Biochemist: The target is an MmcQ family protein from Kingella kingae: MAGTTHRPTIWCIARIFVDKIPTYAVYRHSSNRKWFAIVMQIAGTQIGLDDVDNLAVVNVKLLPEWITQLSGQHGFAPAYHMNKKHWLSVRLDNTLPSSQIVDLLKTGFEQTR

The starting binder is a nanobody, numbered sequentially rather than by an antibody scheme: QLQLQESGPGLVKPSETLSLTCTVSGGSVSSGFAIDSWIRQPPGKGLEWIGHILFGEYTNYNPSLKNRVTISVDTSKNQFSLKLSSVTAADTAVYYCAREENDDDYKISRGQGTLVTVSS

Modelled complex:
Amino acid sequence: MAGTTHRPTIWCIARIFVDKIPTYAVYRHSSNRKWFAIVMQIAGTQIGLDDVDNLAVVNVKLLPEWITQLSGQHGFAPAYHMNKKHWLSVRLDNTLPSSQIVDLLKTGFEQTR
Amino acid sequence: QLQLQESGPGLVKPSETLSLTCTVSGGSVSSGFAIDSWIRQPPGKGLEWIGHILFGEYTNYNPSLKNRVTISVDTSKNQFSLKLSSVTAADTAVYYCAREENDDDYKISRGQGTLVTVSS
């Protein structure tokens, strides 16, 4: 048994926003084990925020055109640990409405399978 | 081509700390979107997950090992390591390191395994 329960469904991610954001979690498609979302806690300086000590982000797998469209917009940052055309960091600190983040996760989940 | 190789003592005395190192070749232990794991197989039994470290930073451990596990990374040596404290004969197993990457493509690499025997 893995040390975390990595449920492959978007429902598990939506429940996290209702209950409590985990320190970290890796979310995988059940059909092929590929990752589609990674929740983690980071230092604010990791994404250019000098006045934030620690915040939650989710790295979301998206088609490159979505990443291009969203890059530079408030609430988004280049993928933490790497700047890849397949992943984008999204702040989970109420900068964006939870419904918007869930919709983006659903979009990435469906389009990057 | 990414390659993983376990190294460490093959014999450990009861109550001591089991210490193994996994050396990564053909890739970087500090690269993003990697999960580096330790797994073991006791003689005649199935595989047991010990723990992992994500991105060289975020650790998660098998709760059945009663917090005896530490996994760490040494980026200067391109290695990640396992320490399992207070070992008993039940910790005798073949130990494997593994790396899972999902940046562009999904990839799994595993070492050949190293037998560690806990005995007086």
């Amino acid at each position: 048994m893995a040390g975390t329960t990595h449920r492959p469904t978007i429902w598990c991610i939506a429940r996290i926003f209702v209950d409590k954001i985990p320190t970290y979690a890796v979310y995988r498609h059940s059909s092929n084990r590929k990752w589609f979302a990674i929740v983690m806690q980071i230092a604010g300086t990791q994404i250019g925020l000098d006045d934030v000590d620690n915040l939650a982000v989710v790295n979301v797998k998206l088609l490159p055109e979505w990443i291009t469209q969203l890059s530079g917009q408030h609430g988004f940052a280049p993928a933490y640990h790497m700047n890849k055309k397949h992943w984008l960091s999204v702040r989970l600190d109420n900068t964006l409405p939870s419904s918007q983040i869930v919709d983006l996760l659903k979009t990435g989940f469906e389009q990057t399978r | 081509q990414l390659q993983l190789q376990e190294s460490g003592p093959g014999l450990v005395k009861p109550s001591e700390t089991l210490s193994l190192t996994c050396t990564v070749s053909g890739g970087s232990v500090s690269s993003g979107f990697a999960i580096d794991s330790w797994i073991r197989q006791p003689p005649g039994k199935g595989l047991e997950w010990i723990g992992h470290i994500l991105f060289g930073e975020y650790t998660n451990y098998n709760p059945s090992l009663k917090n005896r596990v530490t996994i760490s990374v040494d980026t200067s040596k391109n290695q990640f390591s396992l320490k399992l404290s207070s070992v008993t004969a039940a910790d005798t197993a073949v130990y494997y390191c593994a790396r899972e990457e999902n940046d562009d493509d999904y990839k799994i690499s595993r070492g050949q395994g190293t037998l560690v025997t806990v005995s007086s």

How does it sit?

Structural biologist: Every structure and binding outcome here is computed, not measured. The nanobody covers several target strands and nearby loops. In CDR1, F33 rests on target M82 and I35 on target W35. In CDR2, L54 meets target V26, F55 lies against target M40 and H81, E57 hydrogen-bonds to target Y80, and Y58 and N60 contact target Y24. In CDR3, E100 forms a salt bridge with target R28, N102 engages target W35, and Y106 leans on target R33 and K34.

Biochemist: Would one anticipate the first step, T59F+N60Y, to weaken binding?

Structural biologist: No, comparable binding is anticipated. F59 has no lasting contact, and Y60 stays against target Y24 but loses the backbone hydrogen bond to it. New packing by binder H52, L54 and Y58 may compensate. The start remains the working design.

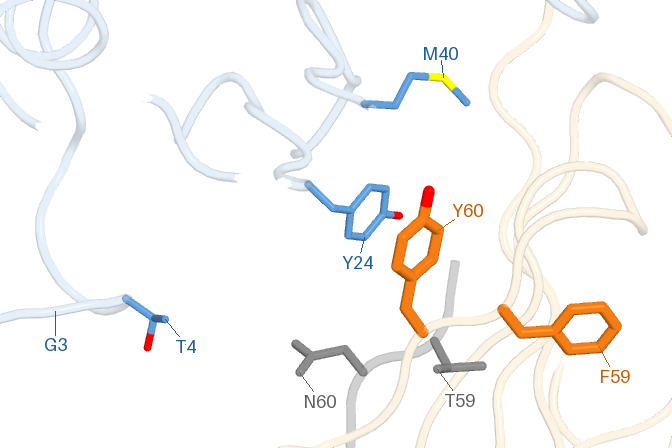
T59F+N60Y near target Y24 and M40, with old side chains gray, new ones orange and target residues blue. Here and below, any dashes link polar atoms that lie close in one sampled model; the text goes by what most predictions agree on, which may be fewer bonds.

Biochemist: Does the F33S variant bind less well than the working design?

Structural biologist: No, it is predicted to bind better, and becomes the working design. The phenylalanine lies on target M82, whereas serine only grazes target W35, H81, M82 and N83. Contacts alone don't explain the gain; perhaps the rigid ring fits awkwardly there.

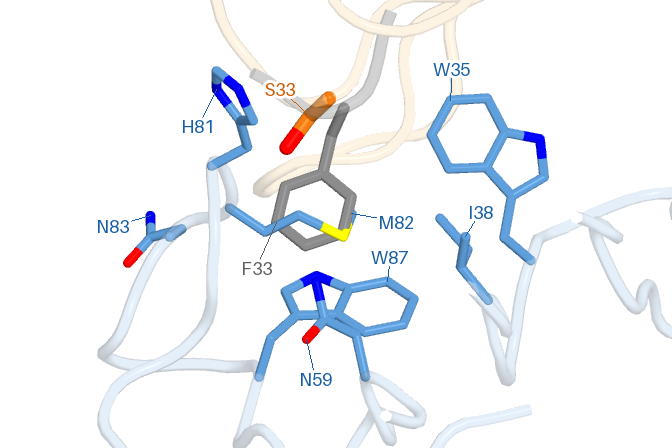
F33S beside target W35, H81, M82 and N83.

Biochemist: Say we introduce D103L. Gain, loss, or no real change?

Structural biologist: A predicted loss, so D103 stays. The aspartate packs against target N83 and hydrogen-bonds to its backbone, while leucine merely brushes it. Binder D104 also loses its hydrogen bond to target H86. A greasy side chain probably suits this polar spot poorly.

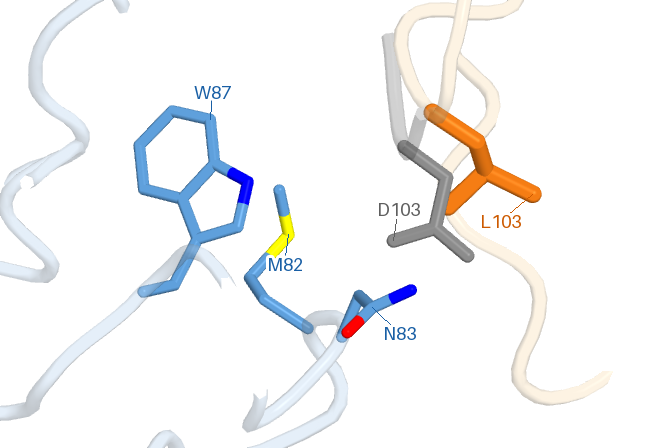
D103L with target M82, N83 and W87.

Biochemist: How would you characterise the impact of I35V+E100D on the bound state?

Structural biologist: It is predicted to be destabilised, and neither is kept. Each side chain loses a carbon. V35 still meets target W35 but no longer V26. D100 keeps the salt bridge to target R28 but gives up the glutamate's hydrogen bond and packing with target W35. Reach seems to matter, though either substitution could be responsible.

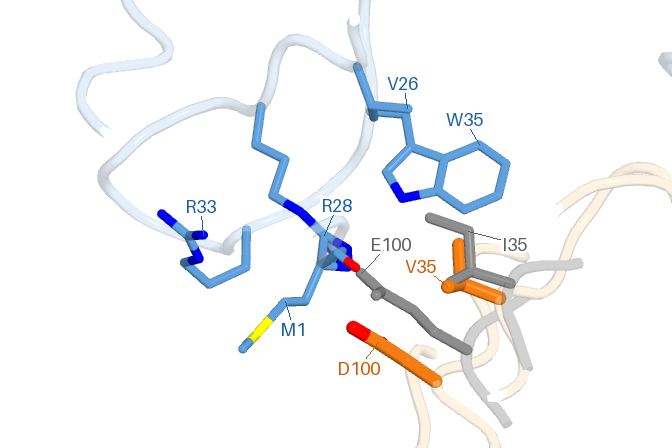
I35V+E100D with target V26, R28 and W35.

Biochemist: Any binding penalty from D104K?

Structural biologist: None predicted, and no bonus either, so D104 stays. Hydrogen bonds to target N83 and H86 give way to lysine packing against that histidine. Tolerating a charge reversal suggests those bonds add little net benefit.

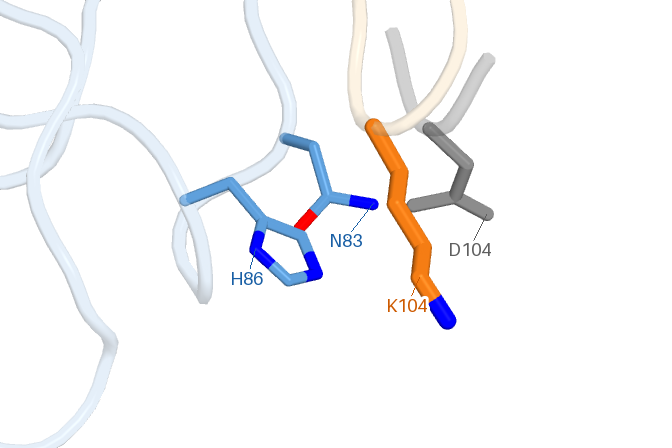
D104K beside target N83 and H86.

Biochemist: Would one anticipate weaker binding from N102F?

Structural biologist: No, similar binding is expected, and N102 remains. Like asparagine, phenylalanine contacts target W35 and bonds to its backbone, doing so through its own main chain. It trades target K34 for M82. Binder D103 meanwhile leaves target N83 for a salt bridge with target K61, so the exchanges may cancel.

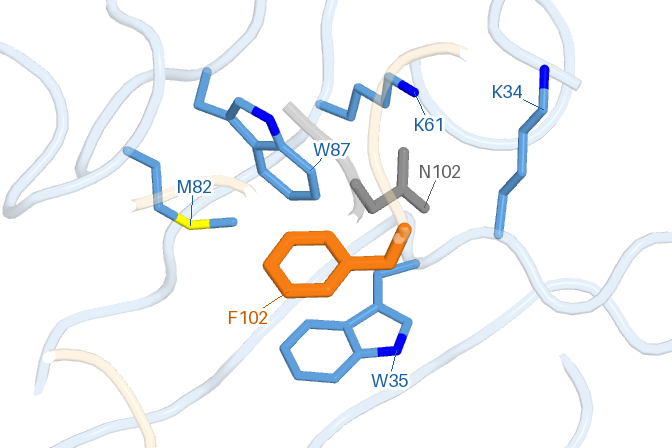
N102F among target K34, W35, K61 and M82.

Biochemist: Does F55D+E100F bind less well than the working design?

Structural biologist: Yes, far less well in the prediction, and it is discarded. The variant cannot be placed reliably, so its contacts are unknown. It removes both the ring lying on target M40, H81 and M82 and the acid paired with target R28. Either loss could plausibly hurt.

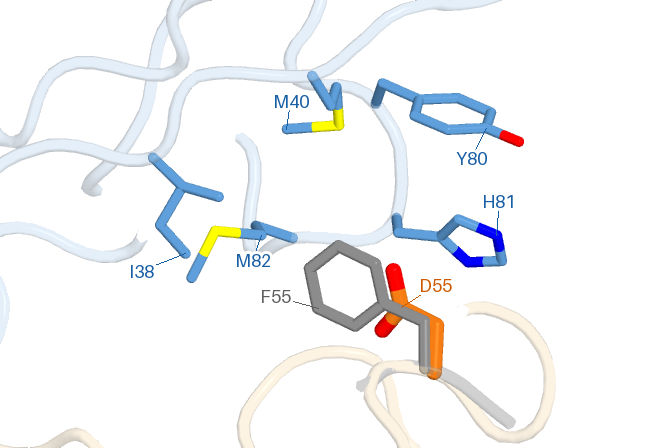
F55D laid onto the earlier design's pose, near target M40, H81 and M82.

Biochemist: Suppose the step is E57H+N102Y. Gain, loss, or neither?

Structural biologist: No real change is predicted, so neither is adopted. H57 loses the glutamate's hydrogen bonds to target Y80 and H81. Y102 keeps target K34 and W35, spreads onto K61, W87 and T112, and hydrogen-bonds to W87 instead of W35. That broader packing may offset the lost bonds.

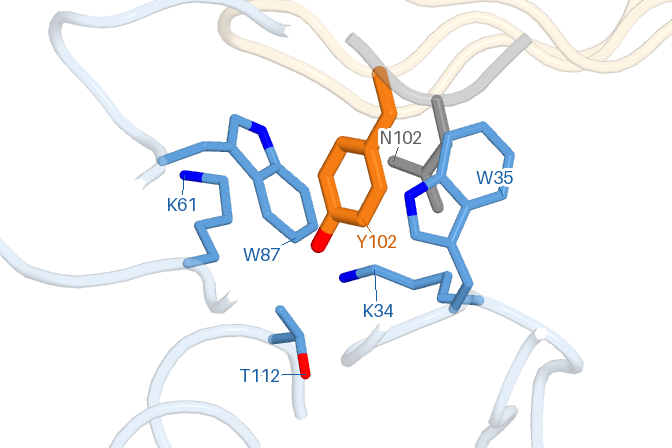
N102Y with target K34, W35, K61, W87 and T112.

Biochemist: What does S33K do to the bound state?

Structural biologist: Its computed stability is essentially unaltered, and serine stays. Lysine settles against target H81, which serine only skims. There seems to be room for a flexible chain, but little reward.

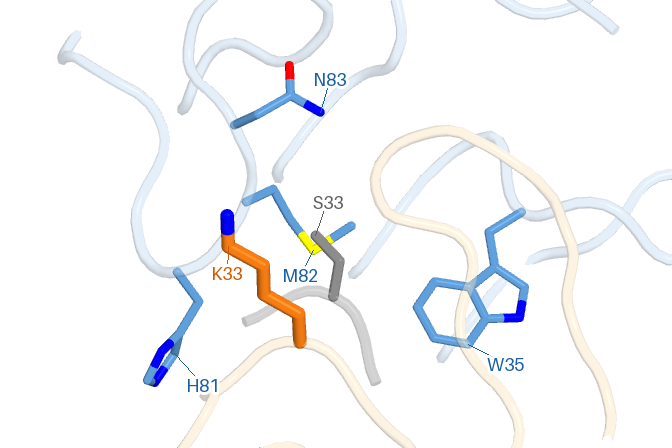
S33K near target W35, H81, M82 and N83.

Biochemist: Any penalty from N102D?

Structural biologist: Neither penalty nor bonus is predicted, so N102 is retained. Aspartate preserves the packing and hydrogen bond with target W35, loses target K34 and adds a salt bridge to target K61. The cost of stripping water from the charges may absorb the benefit.

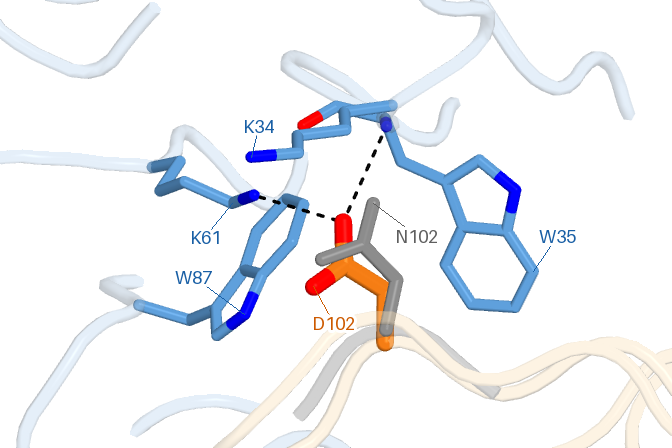
N102D with target K34, W35 and K61.

Biochemist: Would one expect Y106W to bind less well?

Structural biologist: Yes, weaker binding is expected, and it is dropped. Both rings lie against target R33 and K34, so the contacts offer no explanation. The wider indole may simply be harder to accommodate.

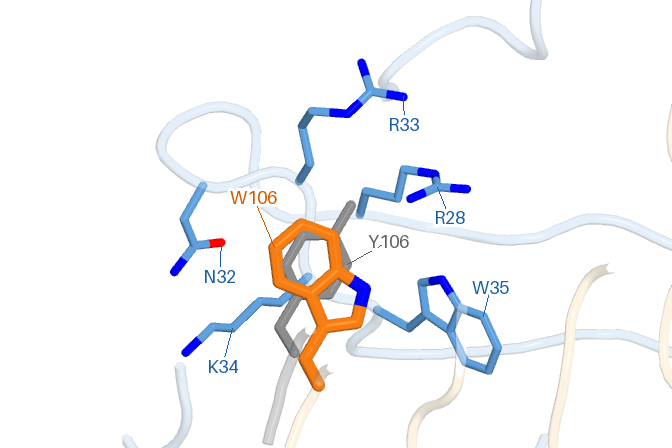
Y106W beside target R28, R33 and K34.

Biochemist: Does L54V+N102F weaken binding?

Structural biologist: Yes, the predicted loss is large, with no trustworthy placement of the binder, so the pair is set aside. In the working design, L54 touches target Y24, and N102 target K34 and W35. Since N102F alone is about neutral, suspicion falls on the shorter, beta-branched valine or on the combination.

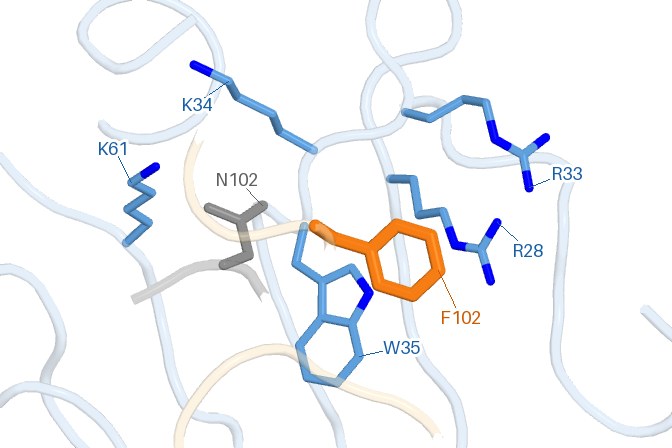
N102F, from L54V+N102F, with target K34, W35 and K61.

Biochemist: Say we engineer I35M+Y106R. Gain, loss, or no real change?

Structural biologist: A predicted gain, making this the working design. M35 keeps isoleucine's contacts with target V26 and W35, and binder L54 gains target W35 and I38. R106 holds target R33 but not K34, and sits near the like charges of target R28 and R33. Some hydrogen bonds from CDR3 also disappear. Better hydrophobic packing may outweigh those costs, but neither substitution can be credited alone.

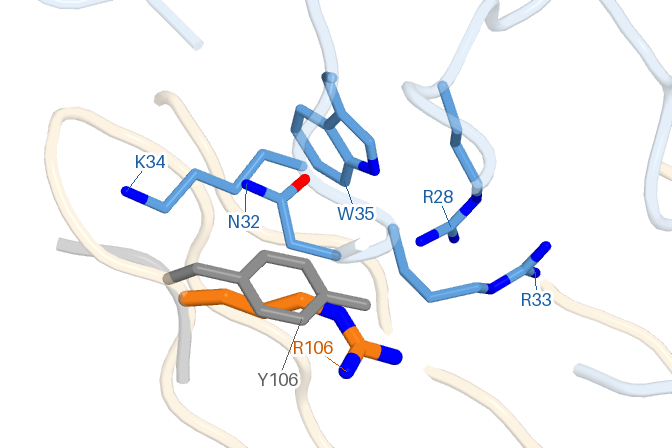
Y106R near target R28, R33 and K34.

Biochemist: How would you characterise the effect of F55N?

Structural biologist: The modelled bound state is greatly destabilised, so F55 stays. Asparagine still touches target H81 and adds a hydrogen bond to its backbone, but loses target M40 and M82. A small amide apparently cannot replace a ring covering those methionines.

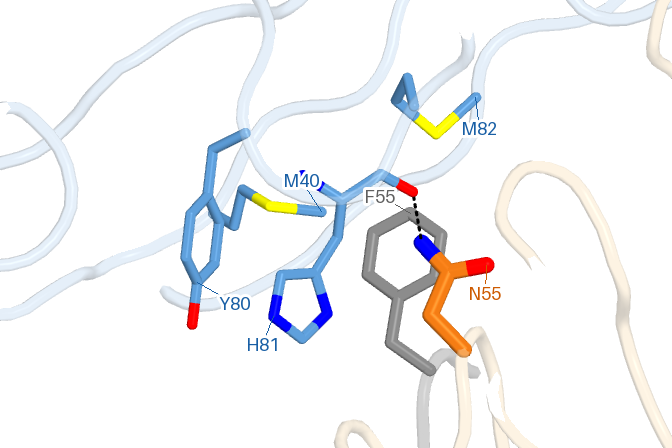
F55N with target M40, Y80, H81 and M82.

Biochemist: Any binding penalty from S33M+D103K?

Structural biologist: None predicted, nor any bonus, so neither is carried forward. M33 rests on target M82, as serine now does. K103 gives up the aspartate's contacts with target K61 and N83, while binder D104 loses target K61 and H86, and binder D105 its salt bridge to target K34. That polar network may be dispensable, unless methionine compensates.

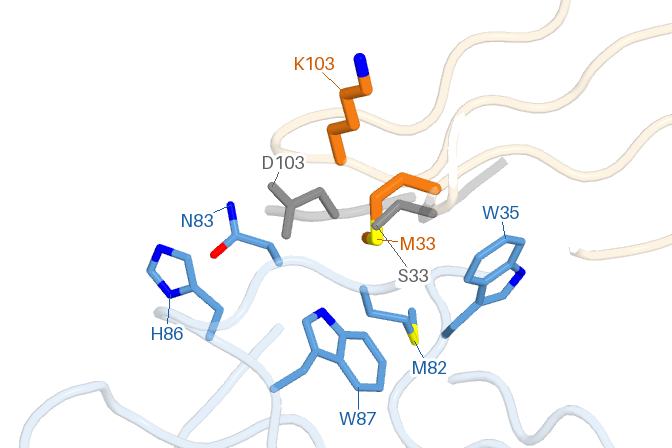
S33M+D103K near target W35, M82, N83 and H86.

Biochemist: Would one anticipate I108Y to weaken binding?

Structural biologist: No, comparable binding is anticipated, presumably because neither residue holds a contact with the target. I108 stays.

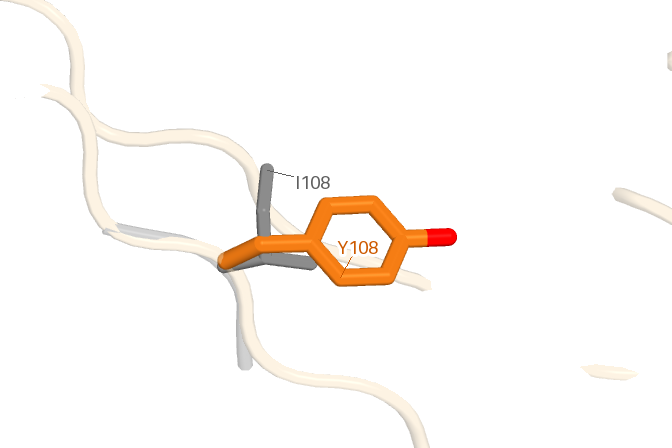
I108Y, with no target residue close enough to be drawn.

Biochemist: Does D103G+K107S bind less well than the working design?

Structural biologist: No, it is predicted to bind better, and both are kept. Position 103 exchanges target K61 and N83 for a backbone-to-backbone hydrogen bond with target W35. Binder D104 and D105 release target K61, H86 and K34. Glycine's flexibility may let the loop settle differently. Position 107 has no persistent contact before or after, though an indirect contribution is possible.

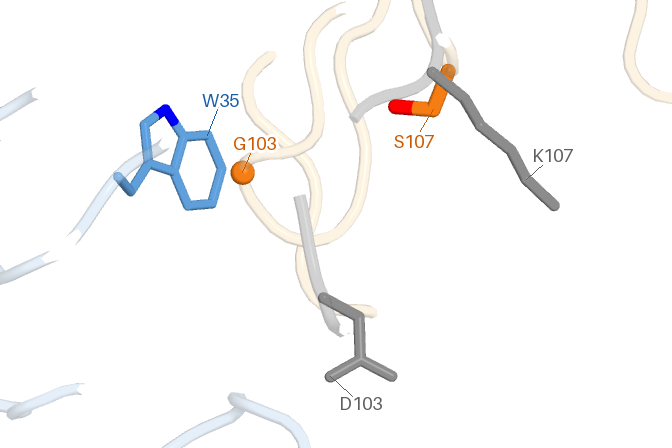
D103G+K107S near target W35, with the old binder laid onto the new pose.

Biochemist: Which design comes out best overall?

Structural biologist: The one carrying F33S+I35M+D103G+Y106R+K107S. Its interface is modelled with confidence, and its predicted binding is far better than the start's: QLQLQESGPGLVKPSETLSLTCTVSGGSVSSGSAMDSWIRQPPGKGLEWIGHILFGEYTNYNPSLKNRVTISVDTSKNQFSLKLSSVTAADTAVYYCAREENGDDRSISRGQGTLVTVSS

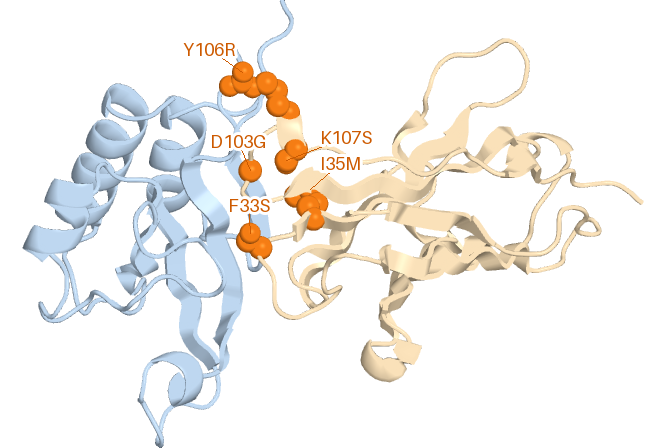
The whole final complex, with the target pale blue, the binder pale orange and side chains that differ from the start as orange spheres.

Biochemist: So what does this target want from a binder?

Structural biologist: The predictions favour hydrophobic cover across its strands and adjoining loops. The clearest case is the ring of binder F55 over target M40, H81 and M82. Leucine at binder 54 fits against target Y24, W35 and I38, and a long nonpolar chain at binder 35 spans target V26 and W35. Around them, binder Y58 packs against target Y24, M40 and Y80, and binder E100 reaches both target R28 and W35. Serine is favoured over phenylalanine at binder 33, and glycine at 103 accompanies backbone pairing with target W35. The preferences at 35, 54 and 100, and for that glycine, come from paired substitutions and are less certain, while Y58 is never varied.

In the binder, the predictions argue against a small polar residue at 55, leucine at 103, tryptophan at 106 and, more tentatively, shorter chains at 35, 54 or 100. Extra contacts or salt bridges around 102 bring no predicted gain by themselves.